The starting design was a 72-residue minibinder of three helices, set against a STAS/SEC14 domain-containing protein from Ramlibacter. All structures and binding outcomes here were computed by a model, and none was measured.

Target: MRFDVSIAHEAPCTRVVVIGEPTLGRLLSLVQVLEVDCGSWPRDTLLLDLRGLRVPLSPEALSRLAAAAARLLRCVRRIALLAGEADQPGVAQVRFFGEADAALKWLAGSP

Starting design: NRRLDRLKNIVEAIIALAPNGNPEKALERFKRYIRKRMKEVGEEDKEELEEEVELLEEIFEKFLEKAEEEEQ

This is the structural model for those sequences.
Amino acid sequence: MRFDVSIAHEAPCTRVVVIGEPTLGRLLSLVQVLEVDCGSWPRDTLLLDLRGLRVPLSPEALSRLAAAAARLLRCVRRIALLAGEADQPGVAQVRFFGEADAALKWLAGSP
Amino acid sequence: NRRLDRLKNIVEAIIALAPNGNPEKALERFKRYIRKRMKEVGEEDKEELEEEVELLEEIFEKFLEKAEEEEQ
Repeated sequence: MRFDVSIAHEAPCTRVVVIGEPTLGRLLSLVQVLEVDCGSWPRDTLLLDLRGLRVPLSPEALSRLAAAAARLLRCVRRIALLAGEADQPGVAQVRFFGEADAALKWLAGSP
Repeated sequence: NRRLDRLKNIVEAIIALAPNGNPEKALERFKRYIRKRMKEVGEEDKEELEEEVELLEEIFEKFLEKAEEEEQ
């Protein structure tokens, strides 16, 4: 099953949108690839938009993805994981959001 | 088996992140990924990494061949 990813450096953040049916392993690999260049991005915050996933990630999968993002993307000051019903605490610089406006407001805030 | 799946996932992510699927940009990102991995591994793991790099290159070439065929 193919999944599509787009990356755009917008105000106020870098936006990565994932669509399709990626496994957690594919998402973890995506984070590894993003780490290669994240220090050179023109923005120092990231919105990882997972609302386009056909099957939402379980809370456990979201937690594992957040831990990997926190560990690997240390060059990114704030990481918002945008997923529907994500009522769980963040880790390090990673927070979960259900609404894009809230995520973007947090990413635009001062350090 | 799991090794091969993981390596395919890496290549897929590299290609998916290339602007408009541009093969030259995908190749640039692939090379940067390899260089980063080479810097990160310790001496004792270098032989295993070299094997992974060979597999990654084969997988990447196959993905590029399919992309060229679809454009023709």

The binder's first two helices lay against a target helix and the neighboring strands. In the first, Leu17 reached a hydrophobic patch formed by target Val5, Ile7, Leu30, Val33 and Leu34. Binder Ile10, Ala13, Ile14 and Ala16 packed around it, while Asn9 touched target Arg26 and Glu12 formed a salt bridge with that arginine.

In the binder's second helix, Arg29 and Arg32 both paired with target Asp37, and Tyr33 rested on target Val36. Binder Lys36 bridged to target Glu35, which also lay near the like-charged binder Glu40.

## Round 1: Y33F and E65Q

Together, Y33F and E65Q were predicted to boost binding. Without its hydroxyl, the binder's ring at 33 kept target Val36 and added target Val33, although binder Ile10 loosened from target Gln32 and Val33. A wholly nonpolar ring plausibly suited the two valines. Position 65, in the third helix, stayed off the interface, but its contribution was not isolated. This variant became the running best.

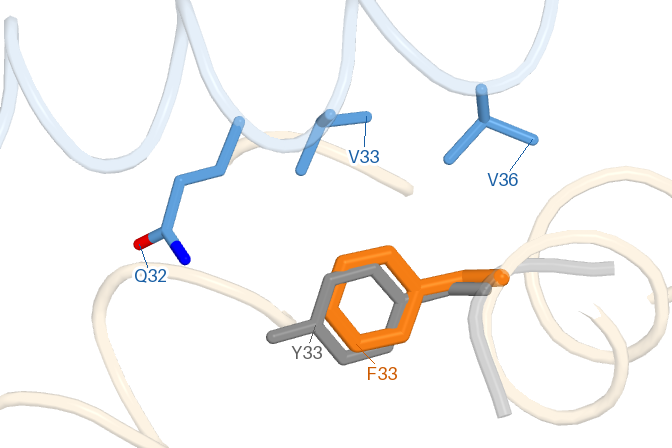
Y33F beside target Gln32, Val33 and Val36, with the old side chain gray, the new one orange and target residues blue. Throughout, dashed lines are the polar contacts of just the one model drawn; only those that persist from model to model count as bonds in the text.

## Round 2: I10T and L55I

The pair I10T and L55I was expected to hurt, and was dropped. Binder Thr10 only grazed target Ser29, Gln32 and Val33, as isoleucine had, and position 55 in the third helix made no lasting contact. The contacts did not explain the decline.

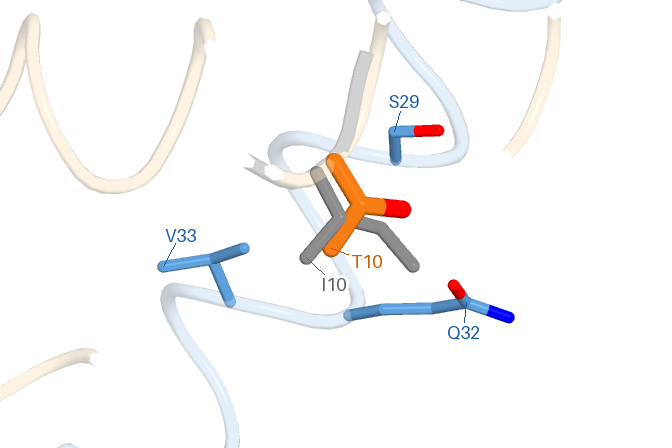
I10T with target Ser29, Gln32 and Val33.

## Round 3: K25I and D45G

With K25I and D45G, predicted binding was essentially unchanged. Neither position, in the second and third helices respectively, engaged the target. The binder's first helix gained contact around target Gly25, Arg26 and Ser29 while giving some up at Ile7 and Val33. The running best stayed as it was.

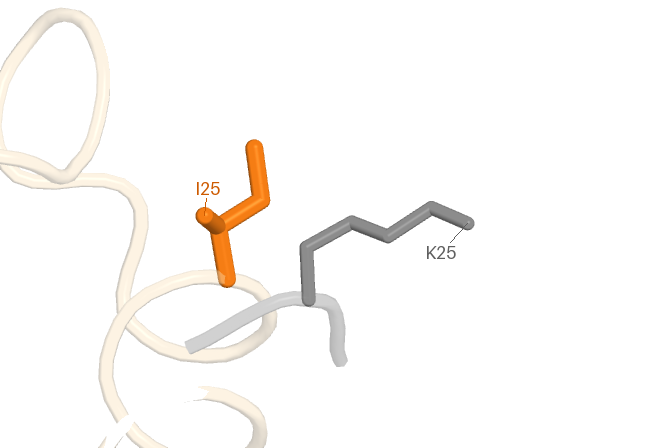
K25I, with no target residue close enough to be drawn.

## Round 4: K8I and I10T

Combining K8I and I10T in the first helix was predicted to diminish binding. Binder position 8 stayed clear of the target, Thr10 again only brushed it, and Ala16 slipped off target Val5. Two setbacks now shared I10T, suggesting that the larger, nonpolar isoleucine mattered despite its light contact. Neither change was kept.

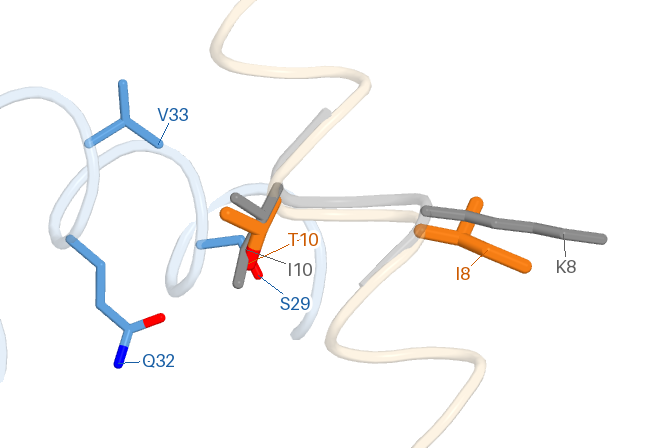
I10T and K8I with target Ser29, Gln32 and Val33.

## Round 5: N9Y and R32A

The variant carrying N9Y and R32A was inferior by the score and was set aside. Binder Tyr9 added target Gly25 to its contact with Arg26, but Ala32 could not bridge to target Asp37 and merely skimmed Val36. Binder Ala16 also left target Val5. Losing the charge pair may have outweighed the added packing.

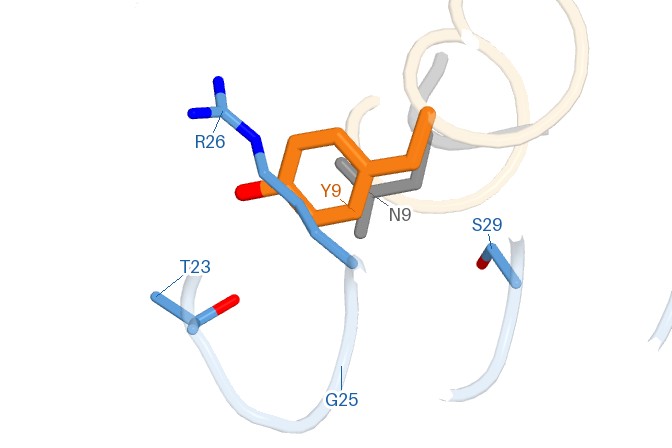
N9Y with target Thr23, Gly25, Arg26 and Ser29.

## Round 6: R29I and F33D

R29I and F33D, both in the second helix, were predicted to destabilize the complex severely and were discarded. The model could no longer place the binder reliably, so the new contacts were unknown. One change removed a partner of target Asp37, and the other put a negative charge where a ring had covered target Val33 and Val36. Either could have been costly.

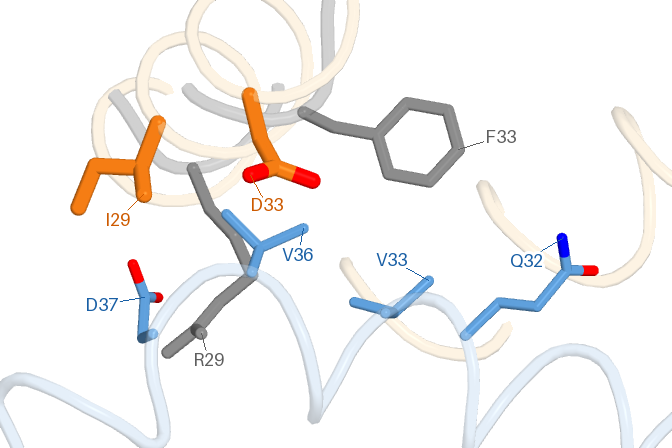
F33D and R29I laid onto the earlier design's pose, with target Gln32, Val33, Val36 and Asp37.

## Round 7: I10T and F33L

Pairing I10T with F33L was expected to hurt greatly, and the running best stood. Again no dependable binding arrangement emerged. The earlier I10T variants had fared less badly, which cast suspicion on binder Leu33. Although hydrophobic, leucine may have lacked the breadth to cover the target's two valines.

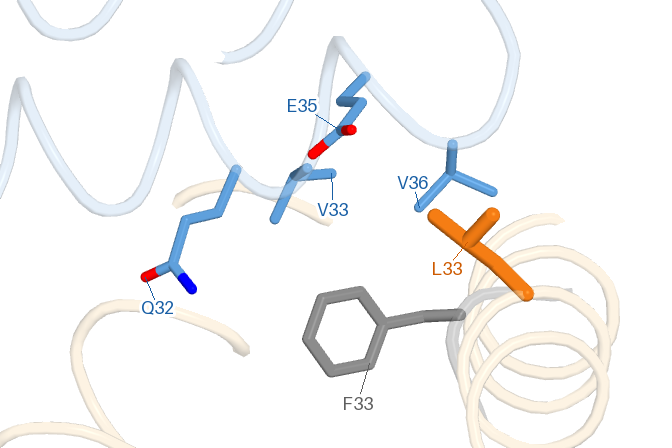
F33L laid onto the earlier design's pose, with target Gln32, Val33, Glu35 and Val36.

## Round 8: N9D and K46R

Next came N9D and K46R, which were predicted to diminish binding. Binder Asp9 kept its packing on target Arg26 and added a salt bridge, while position 46 in the third helix stayed away from the target. Binder Ala16 lost target Val5. Another charge pair at Arg26, already partnered by binder Glu12, was evidently no guarantee of improvement, and the pair was dropped.

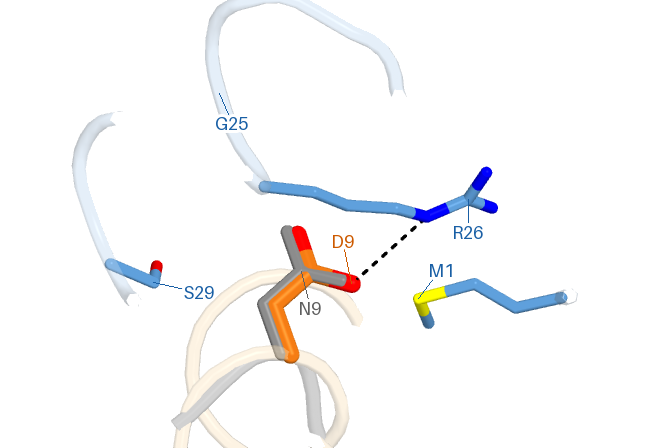
N9D with target Met1, Gly25, Arg26 and Ser29.

## Round 9: L27G and F30L

L27G and F30L were predicted to stabilize the complex and entered the running best. Both lay in the binder's second helix, without sustained target contact before or after. The only interface difference was that binder Ala16 lost target Val5, so that loss alone was a poor explanation for earlier setbacks. The smaller residues may have altered how the binder's helices settled together, but the contacts did not account for the gain.

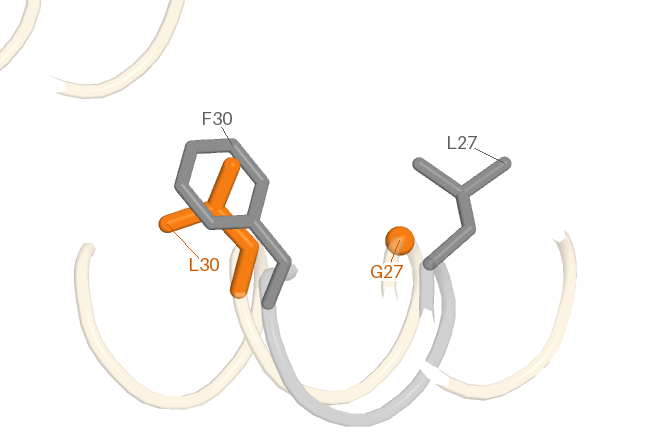
F30L and L27G, with no target residue near enough to be drawn.

## Round 10: E12F and R32Q

A variant with E12F and R32Q was far inferior by the score. Binder Phe12 hardly reached target Arg26, and Gln32 only brushed target Val36 and Asp37. Two salt bridges had gone with little packing in return, though their separate costs could not be told apart. Both changes were discarded.

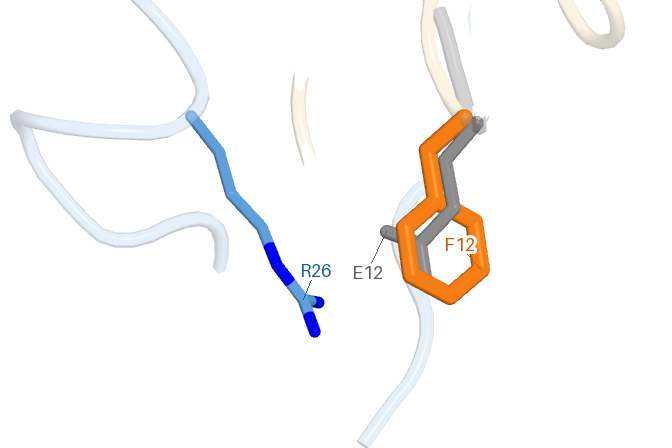
E12F with target Arg26.

## Round 11: N9E and R29V

Introducing N9E and R29V was predicted to diminish binding sharply, so neither was retained. Binder Glu9 stayed on target Arg26 and gained a hydrogen bond to target Ser29. At binder position 29, arginine had both packed on target Val33 and bridged to Asp37, whereas valine just grazed target Val33 and Val36. Losing that double role was the likelier cause, consistent with the R29I variant.

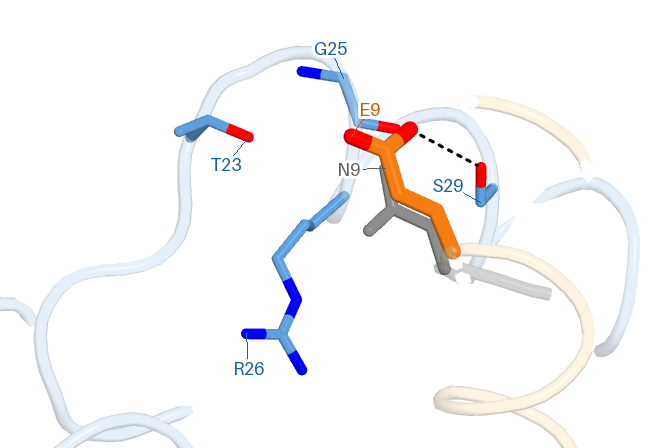
N9E with target Thr23, Gly25, Arg26 and Ser29.

## Round 12: N9Y and L17A

N9Y with L17A was expected to hurt badly and was not carried forward. Binder Tyr9 again covered target Gly25 and Arg26, and Ala16 regained target Val5. However, binder Ala17 kept only a faint touch on target Ile7, where leucine had spanned the hydrophobic patch. Leaving that patch unfilled probably drove the decline.

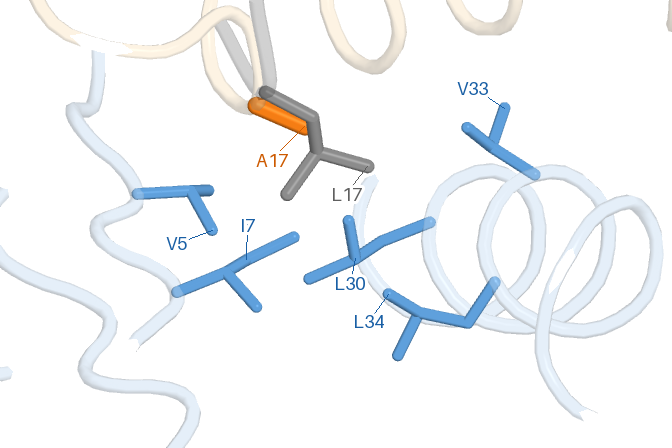
L17A with target Val5, Ile7, Leu30, Val33 and Leu34.

## Round 13: A16F and K36I

The changes A16F and K36I were predicted to destabilize the complex greatly, leaving the running best in place. Binder Phe16 packed on target Phe3 instead of grazing Val5, and Leu17 lost target Leu34. Binder Ile36 kept target Val36 but gave up both the packing and the salt bridge with Glu35. Crowding beside the strand, loss of a polar partner for Glu35, or both could have been responsible.

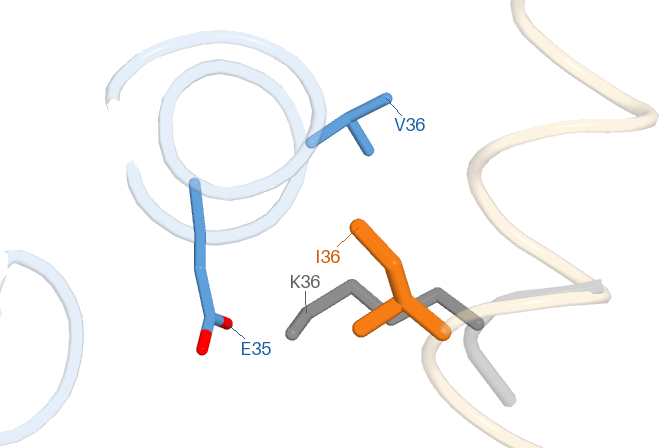
K36I with target Glu35 and Val36.

## Round 14: E12N and F33L

E12N combined with F33L was far inferior by the score and was dropped. The binder had no trustworthy placement. It had given up the charge facing target Arg26 and the ring on target Gln32, Val33 and Val36. This repeated result with F33L strengthened the case for an aromatic residue, without clearing E12N.

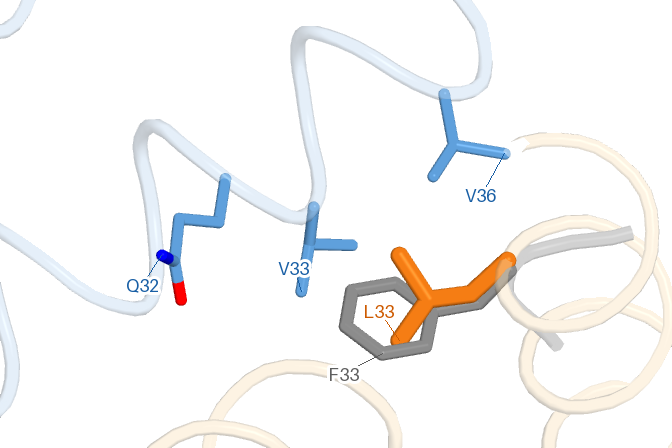
F33L with target Gln32, Val33 and Val36.

## Round 15: L17F and K36R

Making L17F and K36R together was expected to hurt. Binder Phe17 reached the same hydrophobic residues as leucine, and Arg36 kept target Val36 and the Glu35 salt bridge while adding a hydrogen bond to the Glu35 backbone. Nearby, binder Ala13 shifted from target Val33 to Ser29, Ala16 met target Asp4, and Glu12 packed on target Arg26. The contacts offered no clear cause, though the ring may have fitted the patch less comfortably. Neither change was kept.

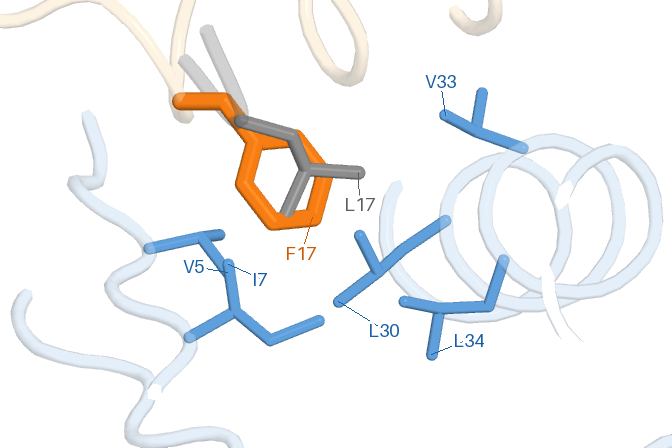
L17F with target Val5, Ile7, Leu30, Val33 and Leu34.

## Round 16: A13M and R32Q

A13M and R32Q were predicted to diminish binding substantially and were set aside. Binder Met13 added target Phe3 and Arg26 to alanine's contacts with Leu30 and Val33, but binder Leu17 lost target Leu34, perhaps through crowding. Binder Gln32 forfeited the bridge to target Asp37, a loss shared by every variant that replaced Arg32.

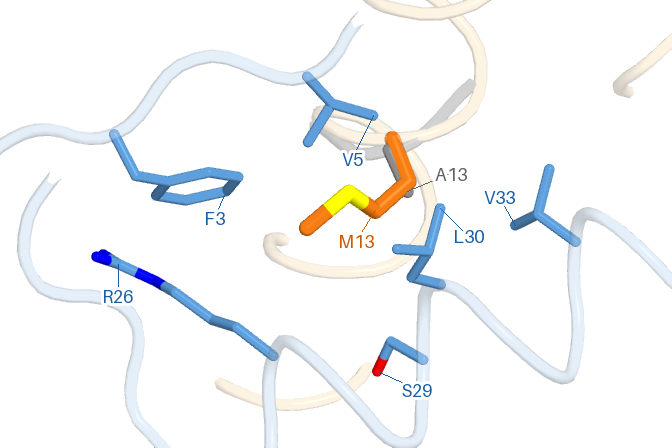
A13M with target Phe3, Val5, Arg26, Ser29, Leu30 and Val33.

## Round 17: E12R and A13G

The neighboring changes E12R and A13G were expected to hurt severely, and the running best stood. The model found no convincing placement. Binder Arg12 would have faced the like-charged target Arg26, while glycine removed the methyl group resting on target Leu30 and Val33 and may have loosened the binder's first helix.

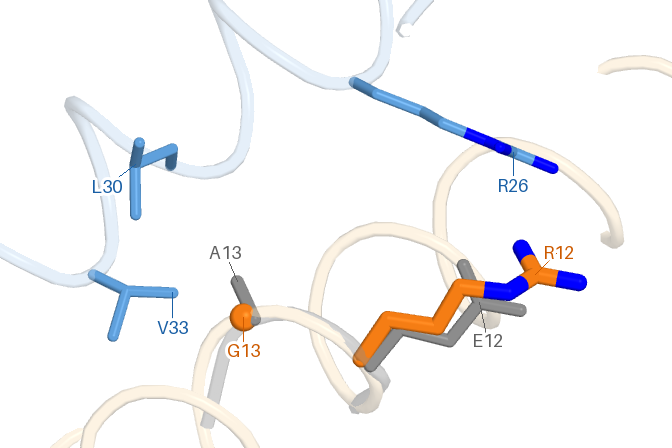
A13G and E12R with target Arg26, Leu30 and Val33.

## Round 18: E12A and K36Y

E12A and K36Y were predicted to boost binding and were carried forward. Binder Ala12 packed on target Arg26 in place of the salt bridge. Binder Tyr36 kept the packing on target Glu35 and Val36 and exchanged lysine's salt bridge for a hydrogen bond to Glu35.

The binder's first helix also shifted its contacts. Ala16 formed a backbone-to-backbone hydrogen bond with target Val5, Asn9 gained target Gly25, Ala13 moved from target Val33 to Ser29, and Leu17 released target Ile7. A small residue at 12 may have let the helix sit closer, though neither change was tested alone.

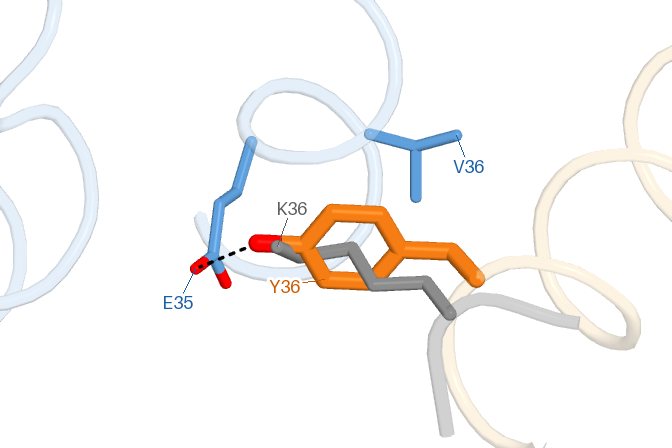
K36Y with target Glu35 and Val36.

## The overall best

The round 18 design was the best overall, carrying E12A, L27G, F30L, Y33F, K36Y and E65Q. It was far superior to the start by the score, and its interface was predicted with confidence.

Final design: NRRLDRLKNIVAAIIALAPNGNPEKAGERLKRFIRYRMKEVGEEDKEELEEEVELLEEIFEKFLQKAEEEEQ

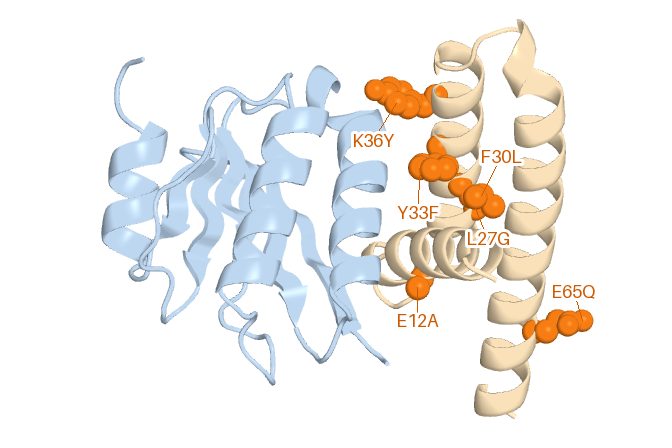
The whole final complex, with the target pale blue, the binder pale orange and side chains that differ from the start as orange spheres.

## What the target wants

Because changes came in pairs, these preferences remain inferences. The predictions favored a hydrophobic center, with binder Leu17 on target Val5, Leu30, Val33 and Leu34, supported by binder Ile14, and binder Phe33 over target Gln32, Val33 and Val36. Beside it, they favored arginines at binder positions 29 and 32 for target Asp37. At binder position 36, the best design had a tyrosine, which offered both packing on target Val36 and a polar partner for Glu35.

Along the binder's first helix, the predictions favored alanine at 12, 13 and 16, close against target Arg26, Leu30 and the strand around Val5, with Asn9 and Ile10 retained. The original salt bridges to target Arg26 and Glu35 were dispensable in that arrangement.

The predictions argued against replacing either binder arginine, putting leucine or aspartate at binder position 33, shrinking or enlarging Leu17, or adding bulk at 12, 13 or 16. Variants with glycine at 13, threonine at 10 or any tested replacement of Asn9 also fared worse, even when the new residue at 9 added contacts.